# Fitting a minibinder to a bacterial PIN domain

The binder covers a patch of helices and loops on a bacterial PIN domain-containing protein, where greasy side chains lie among histidines and charged groups. The 85-residue minibinder meets this surface mainly through its N-terminal loop and first two helices, with additional contacts from helix 4.

Target sequence: MMKILLDTHIAIWSVLDSEKLSDKARAIILDTDNEIYYSAASVWEITIKHMAHPEIFLFSGAHLEKGCEENGFQSLPICNKHAAELETLVRPQNAPPHKDPFDRMLLAQAKSEGMKFLTHDTLIPYYNEPFVISV

Starting binder: DRRRLSRIGFGKIFVAVIEAVLQDTPEARRFVREAETFLRALRTGSDDERREARDRLRDAAVALGMSEEDARLVPALFERWRRER

Modelled complex:
């Protein structure tokens, strides 16, 4: 049994049942032995995108929350220990820049909570964290 | 027994727009600008400005990787979505 934190794209693809969701990701998410979580950081990111482009980006943080709840994903709030964990995230000197504050918070949350982190992002593996599952 | 995810009902092109904007590529940024210009032209533009903005939006959708068929639908779908909001 694993506790799985979804990155924002994986959460959205799951809620929308997008063909971008890989067979590997789908198998992990649908395995009833796994506990699937989505973060307040993802709801925050989507809310900001929706607010910035309200006539174009019509998918809201509320839509993400509703879809996640309908799929039985558990919400993960942001705690002080998650923010403090950011200090432990290190990239090799030759890694491409990674400035996405929401992705870094998600990674810190997963590390702090002992969760696996399900991601399609090509920059996250550069953190070399063993709990990252590329999908 | 679990066989599939519950799905929020959004149309195929709506989902494609969401996914493209999240990627924040140069093509996505262009698409967002052209969509905003088109929606503004609908409110306050001349017929010529609306026509030009529509054409630029379709071109930007193709540049994102949408089929020409789907890209042709994008301006009308933005008009519909705006009215429904």
């Amino acid at each position: 049994m694993m506790k799985i934190l979804l990155d924002t794209h994986i959460a959205i693809w799951s809620v929308l049942d997008s063909e971008k969701l890989s067979d590997k990701a789908r198998a992990i998410i649908l395995d009833t032995d796994n506990e699937i979580y989505y973060s307040a950081a993802s709801v925050w990111e989507i809310t900001i995108k929706h607010m910035a482009h309200p006539e174009i980006f019509l998918f809201s943080g509320a839509h993400l929350e509703k879809g996640c709840e309908e799929n039985g994903f558990q919400s993960l709030p942001i705690c002080n220990k998650h923010a403090a964990e950011l200090e432990t995230l290190v990239r090799p000197q030759n890694a491409p820049p990674h400035k996405d504050p929401f992705d870094r918070m998600l990674l810190a949350q997963a590390k702090s909570e002992g969760m696996k982190f399900l991601t399609h992002d090509t920059l996250i593996p550069y953190y070399n964290e063993p709990f990252v599952i590329s999908v | 027994d679990r066989r599939r995810l519950s799905r929020i009902g959004f149309g195929k092109i709506f989902v494609a727009v969401i996914e493209a904007v999240l990627q924040d590529t140069p093509e996505a940024r262009r698409f967002v600008r052209e969509a905003e210009t088109f929606l503004r032209a609908l409110r306050t533009g001349s017929d010529d400005e609306r026509r030009e903005a529509r054409d630029r939006l379709r071109d930007a959708a193709v540049a994102l990787g949408m089929s020409e068929e789907d890209a042709r639908l994008v301006p009308a779908l933005f008009e519909r979505w705006r009215r429904e909001r």

All structures and effects here come from computation and may differ from real binding. Every mutation is in the binder, and each mutant is made from and compared with the best design so far.

## Mutant 1: I8M+V17I

Is I8M+V17I expected to increase the binder's affinity for the target?

Prediction: No; little change is expected.

In the binder's N-terminal loop, I8 forms a backbone hydrogen bond with target V15 and rests against target V15, H63 and G67. The pose shifts and M8 finds no lasting partner, while position 17 in helix 1 only grazes target I56 either way. These contacts do not explain why the loss costs so little. Neither mutation is kept.

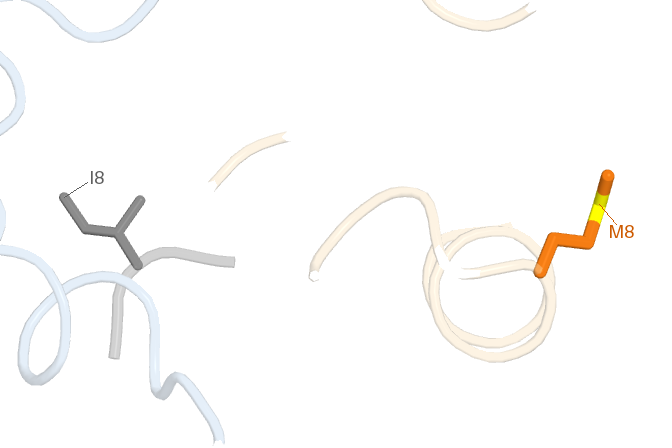
I8M, with the old binder overlaid on the new pose and no target residue near enough to draw; close-ups show old side chains gray, new ones orange and target residues blue. These views use one predicted model apiece and draw its polar contacts as dashes; a bond that most other predictions lack is treated as absent in the text.

## Mutant 2: V32D

V32D: keep or toss, binding-wise?

Prediction: Toss; modelled binding worsens greatly.

Binder V32, in helix 2, lies against target H53 and I56. Aspartate hydrogen-bonds to H53 but leaves I56, and binder E36 loses its own bond to H53. The new carboxylate probably competes with E36 while removing a useful nonpolar contact.

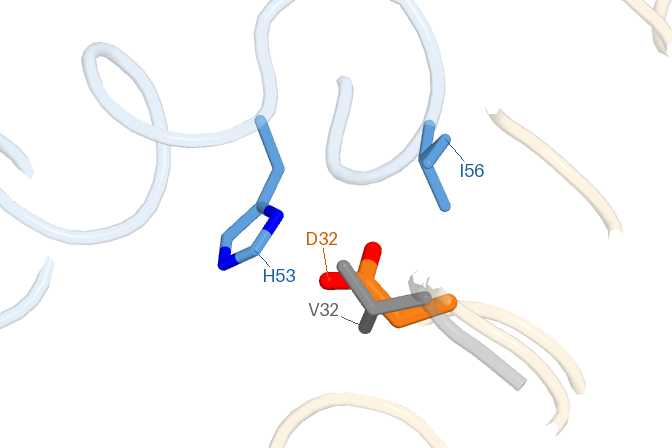
V32D beside target H53 and I56.

## Mutant 3: R2I

Would R2I hurt how this binder sticks to the target?

Prediction: No, likely no real effect.

Near the binder's N-terminus, R2 touches target L30, whereas isoleucine moves to target F59 and H63. This end of the loop may be mobile enough to trade one resting place for another without benefit. R2 stays.

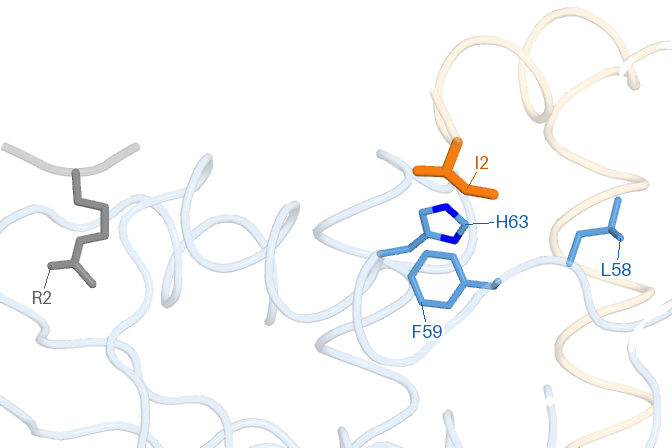
R2I near target L58, F59 and H63, with the old binder overlaid on the new pose.

## Mutant 4: E19I

Suppose E19I were present. Would the binder bind more poorly?

Prediction: No, it is expected to bind better.

Binder E19, in helix 1, contacts target W13 and K20 and hydrogen-bonds to target S18. Isoleucine retains only K20, but binder I8, F10 and I18 gain contacts with target K66, L58 and L16, respectively. Removing a charge beside this greasy patch may let the neighbors settle closer. E19I is carried forward.

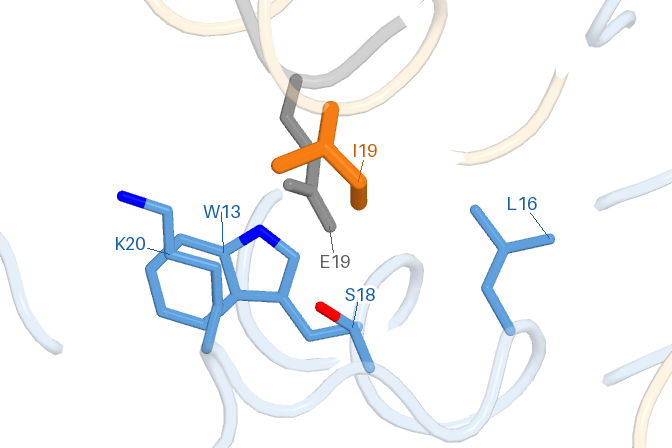
E19I among target W13, L16, S18 and K20.

## Mutant 5: R7N+V21L

Does R7N+V21L leave binding intact?

Prediction: Yes, and computed binding improves.

Binder loop residue R7 lies along target L16 and D17, hydrogen-bonding to the L16 backbone. The shorter asparagine touches target V15 and L16 and hydrogen-bonds to target S18, including its backbone. In helix 1, leucine keeps valine's contact with target F57 and may fill that space better. The mutations arrive together, so neither can claim the gain. Both are carried forward.

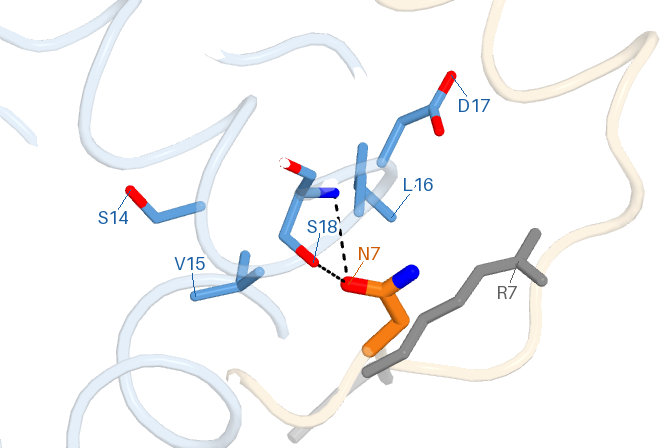
R7N alongside target S14, V15, L16, D17 and S18.

## Mutant 6: Q23D

Consider Q23D. Does it raise, lower or preserve binding?

Prediction: It raises the predicted affinity.

Binder Q23, in the loop after helix 1, only brushes target H9. Aspartate forms a hydrogen bond with it. A short carboxylate is a good partner for histidine, which plausibly outweighs the backbone hydrogen bonds lost between binder N7 and target S18 and between binder L22 and target K49. Q23D is carried forward.

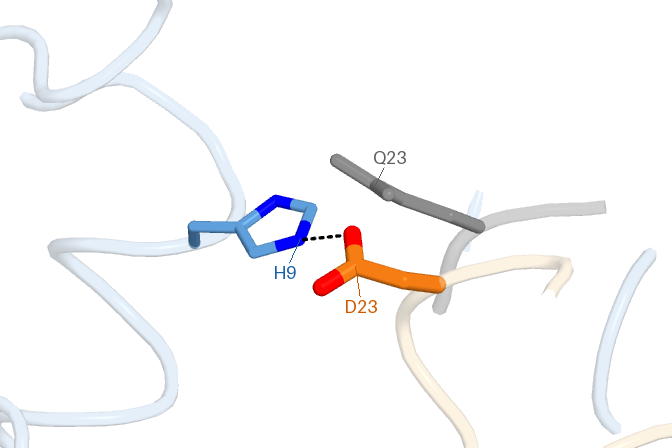
Q23D beside target H9.

## Mutant 7: L21M

Is L21M expected to increase affinity for the target?

Prediction: No; a decrease is expected.

Binder L21 sits against target F57, and its backbone hydrogen-bonds to target K49. Methionine keeps F57 and reaches target I56, but the K49 bond disappears and binder V32 loses I56. The longer, more flexible chain may crowd a spot that a branched one fits. L21 stays.

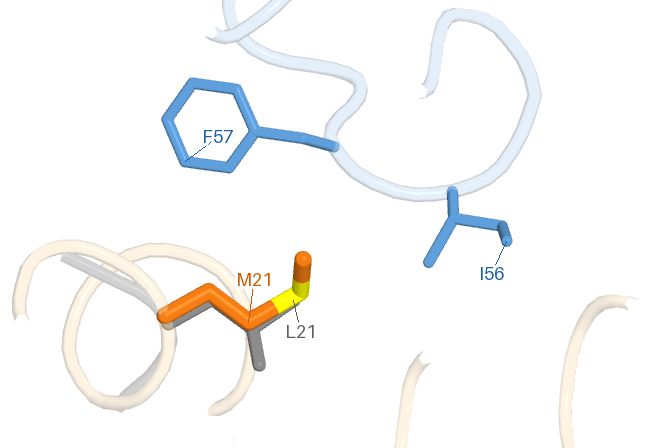
L21M against target I56 and F57.

## Mutant 8: S6F

S6F: keep or toss, binding-wise?

Prediction: Either; modelled binding is about the same.

Binder loop residue 6 hydrogen-bonds to target N71 through its backbone, which phenylalanine does just as serine does. The ring finds no partner of its own, so the side chain seems to matter little. S6 stays.

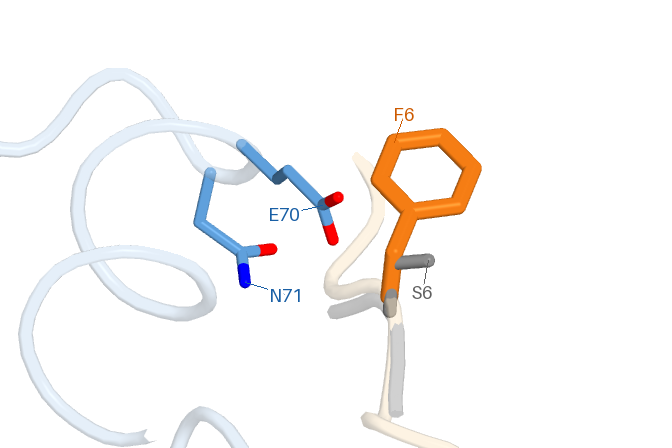
S6F near target E70 and N71.

## Mutant 9: D1N

Would D1N hurt how this binder sticks to the target?

Prediction: No, it is unlikely to matter.

The binder's first residue has no persistent target contact as either aspartate or asparagine, so removing its charge presumably goes unnoticed at the interface. D1 stays.

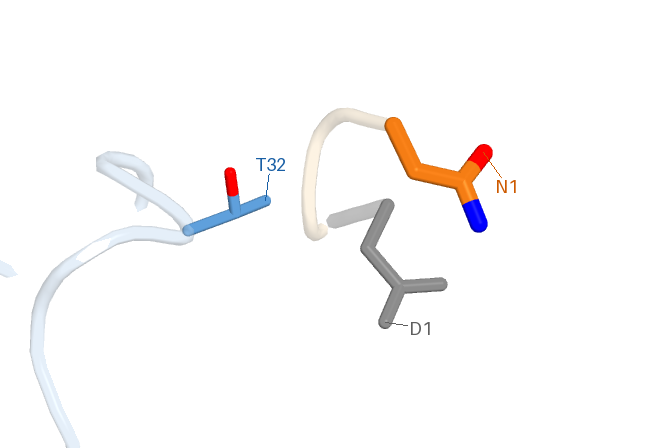
D1N with target T32.

## Mutant 10: F78I

Suppose F78I were present. Would the binder bind more poorly?

Prediction: Yes, weaker binding is expected.

From helix 4, binder F78 spans target I56 and L58. Isoleucine loses both and merely skims target E55, while binder F10 also loses L58. The position apparently needs the ring's reach as well as its greasiness. F78 stays.

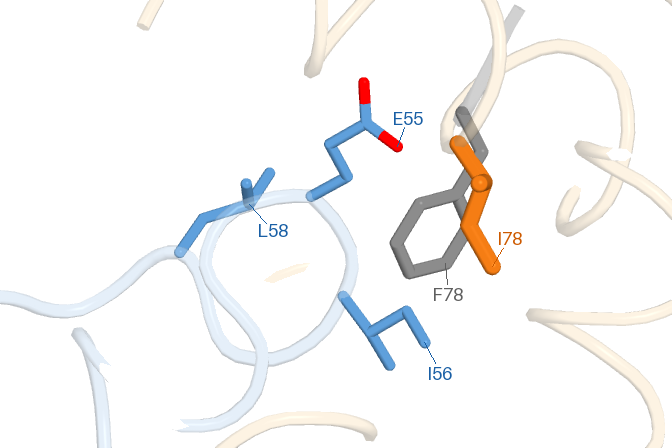
F78I near target E55, I56 and L58.

## Mutant 11: F10M+E36M

Does F10M+E36M leave binding intact?

Prediction: No, it impairs computed binding.

Binder loop residue F10 nestles among target L16, L58, F59 and H63; methionine holds none of them steadily. In helix 2, M36 still touches target I56 but lacks glutamate's hydrogen bond to target H53. Binder I8 also loses its backbone bond to target V15. Either mutation could be responsible, and neither is kept.

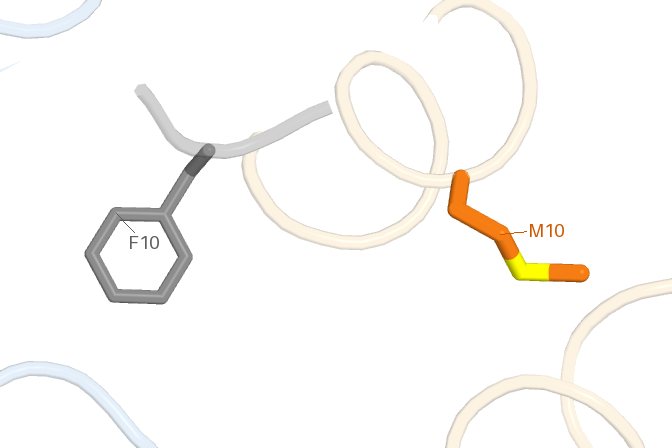
F10M, with the old binder overlaid on the new pose and no target residue near enough to draw.

## Mutant 12: N7L

Consider N7L. Does it raise, lower or preserve binding?

Prediction: It roughly preserves the predicted affinity.

In the best design so far, binder N7 touches target L16 but no longer hydrogen-bonds to target S18. Leucine leans on target D17 instead. With no polar bond left to sacrifice, the exchange is plausibly an even one. N7 stays.

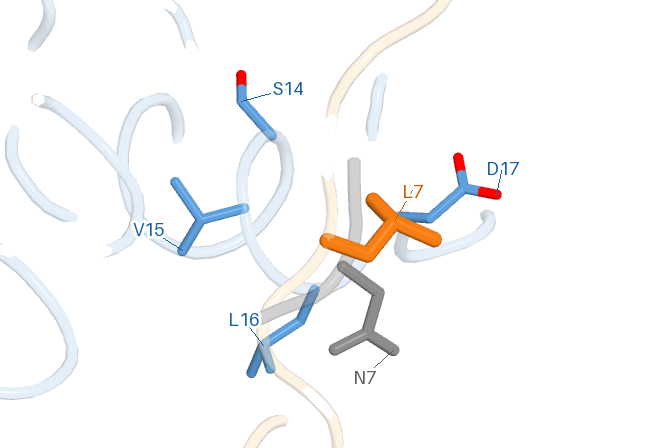
N7L alongside target S14, V15, L16 and D17.

## Mutant 13: N7L+F31L

Is N7L+F31L expected to increase affinity for the target?

Prediction: No; affinity is expected to fall.

Binder N7 and helix 2 residue F31 touch target L16 and I56, respectively, and neither leucine keeps a stable contact. The binder's loop also loses its backbone bonds to target V15 and N71. Since N7L alone is neutral, F31L is the likely cause, at least in this pairing, perhaps because leucine falls short of I56. Neither is kept.

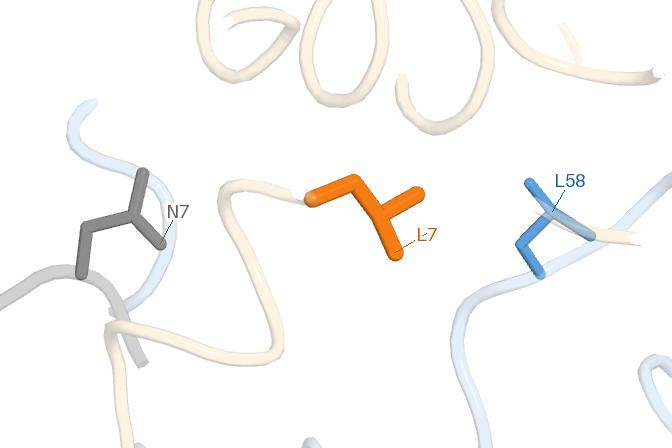
N7L with target L58, with the old binder overlaid on the new pose.

## Mutant 14: L22K

L22K: keep or toss, binding-wise?

Prediction: Toss; modelled binding is far weaker.

Binder L22, in helix 1, tucks against target H9, I12 and F57. Lysine abandons I12 and F57 and forms salt bridges with target E45 and D100. The pose shifts, pulling binder L5 off target S14 and L30 and breaking the bond from binder S6 to target N71. The salt bridges apparently cannot repay the loss of a nonpolar anchor.

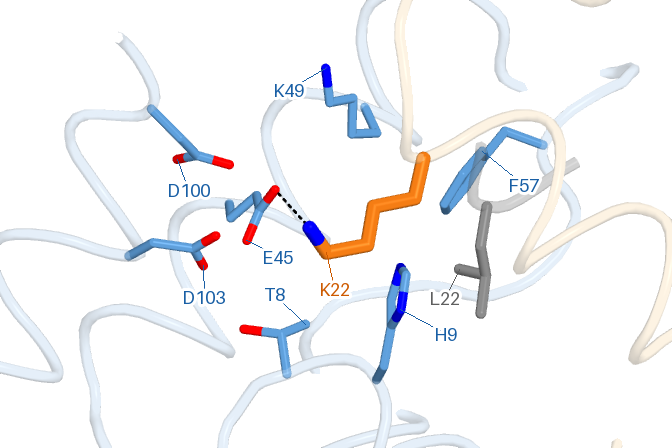
L22K among target residues including H9, E45, K49, F57 and D100.

## Mutant 15: I8Y+V32L

Would I8Y+V32L hurt how this binder sticks to the target?

Prediction: No, little effect is expected.

Tyrosine keeps binder I8's contacts with target H63 and G67, adds target F59 and K66, and hydrogen-bonds to the G67 backbone. However, the loop's backbone bonds to target V15 and N71 are lost, so gains and losses may cancel. Binder L32, like valine, touches both target H53 and I56. Neither mutation is kept.

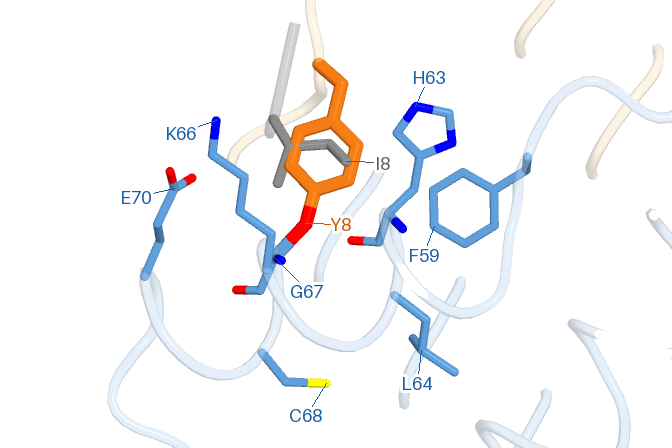
I8Y near target residues including F59, H63, K66 and G67.

## Mutant 16: E36L

Suppose E36L were present. Would the binder bind more poorly?

Prediction: Yes, it is expected to bind much more poorly.

Binder E36 hydrogen-bonds to target H53 while touching target I56. Leucine contacts target E55 and I56 but cannot make that bond. The pose shifts, and binder L5 and S6 lose contacts on the target. V32D and F10M+E36M also lose the E36 bond and fare worse, suggesting that it helps position the binder. E36 stays.

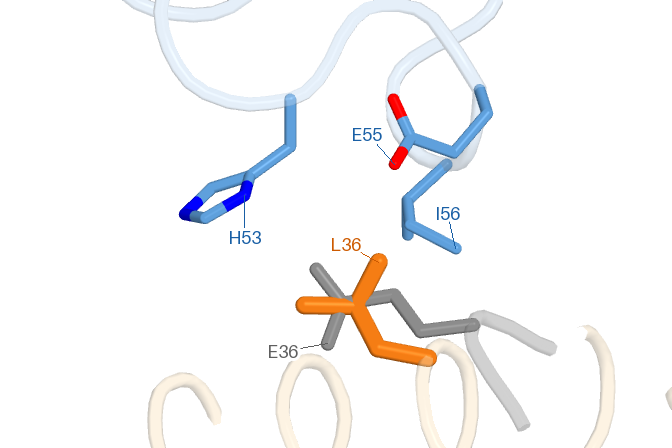
E36L near target H53, E55 and I56.

## The best design and what this target wants

The best design is mutant 6, carrying R7N+E19I+V21L+Q23D, and it is predicted to bind far better than the starting binder.

Final binder: DRRRLSNIGFGKIFVAVIIALLDDTPEARRFVREAETFLRALRTGSDDERREARDRLRDAAVALGMSEEDARLVPALFERWRRER

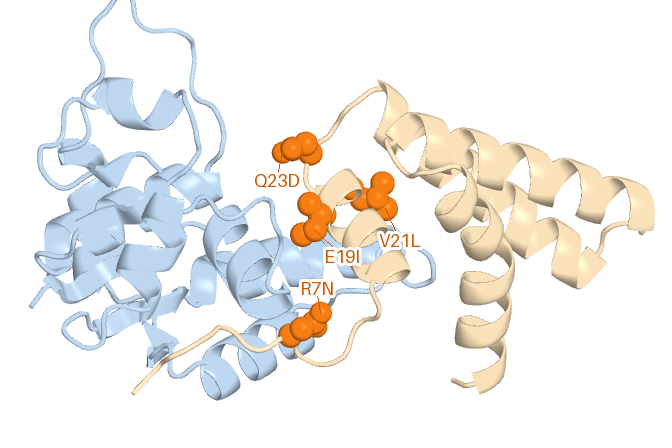
The final complex, with the target pale blue, the binder pale orange and side chains that differ from the start shown as orange spheres.

The predictions favor nonpolar cover over the target's loop from I56 to F59. Binder L21 and L22 meet F57, and V32 meets I56. The rings of binder F78 and, less certainly, F10 and F31 seem to supply reach that their nonaromatic replacements lack. At binder position 19, beside target W13 and K20, isoleucine is favored over glutamate.

They also favor well-placed carboxylates at the target's histidines: binder D23 for H9 and binder E36 for H53. The binder's N-terminal loop appears more forgiving at positions 1, 2, 6, 7 and, in paired mutants, 8.

The changes to avoid, on these predictions, are lysine at binder position 22, aspartate at 32, methionine at 21, smaller side chains in place of the interface rings, and a nonpolar replacement for E36. A new hydrogen bond or salt bridge is expected to be a poor trade when it displaces a nonpolar anchor.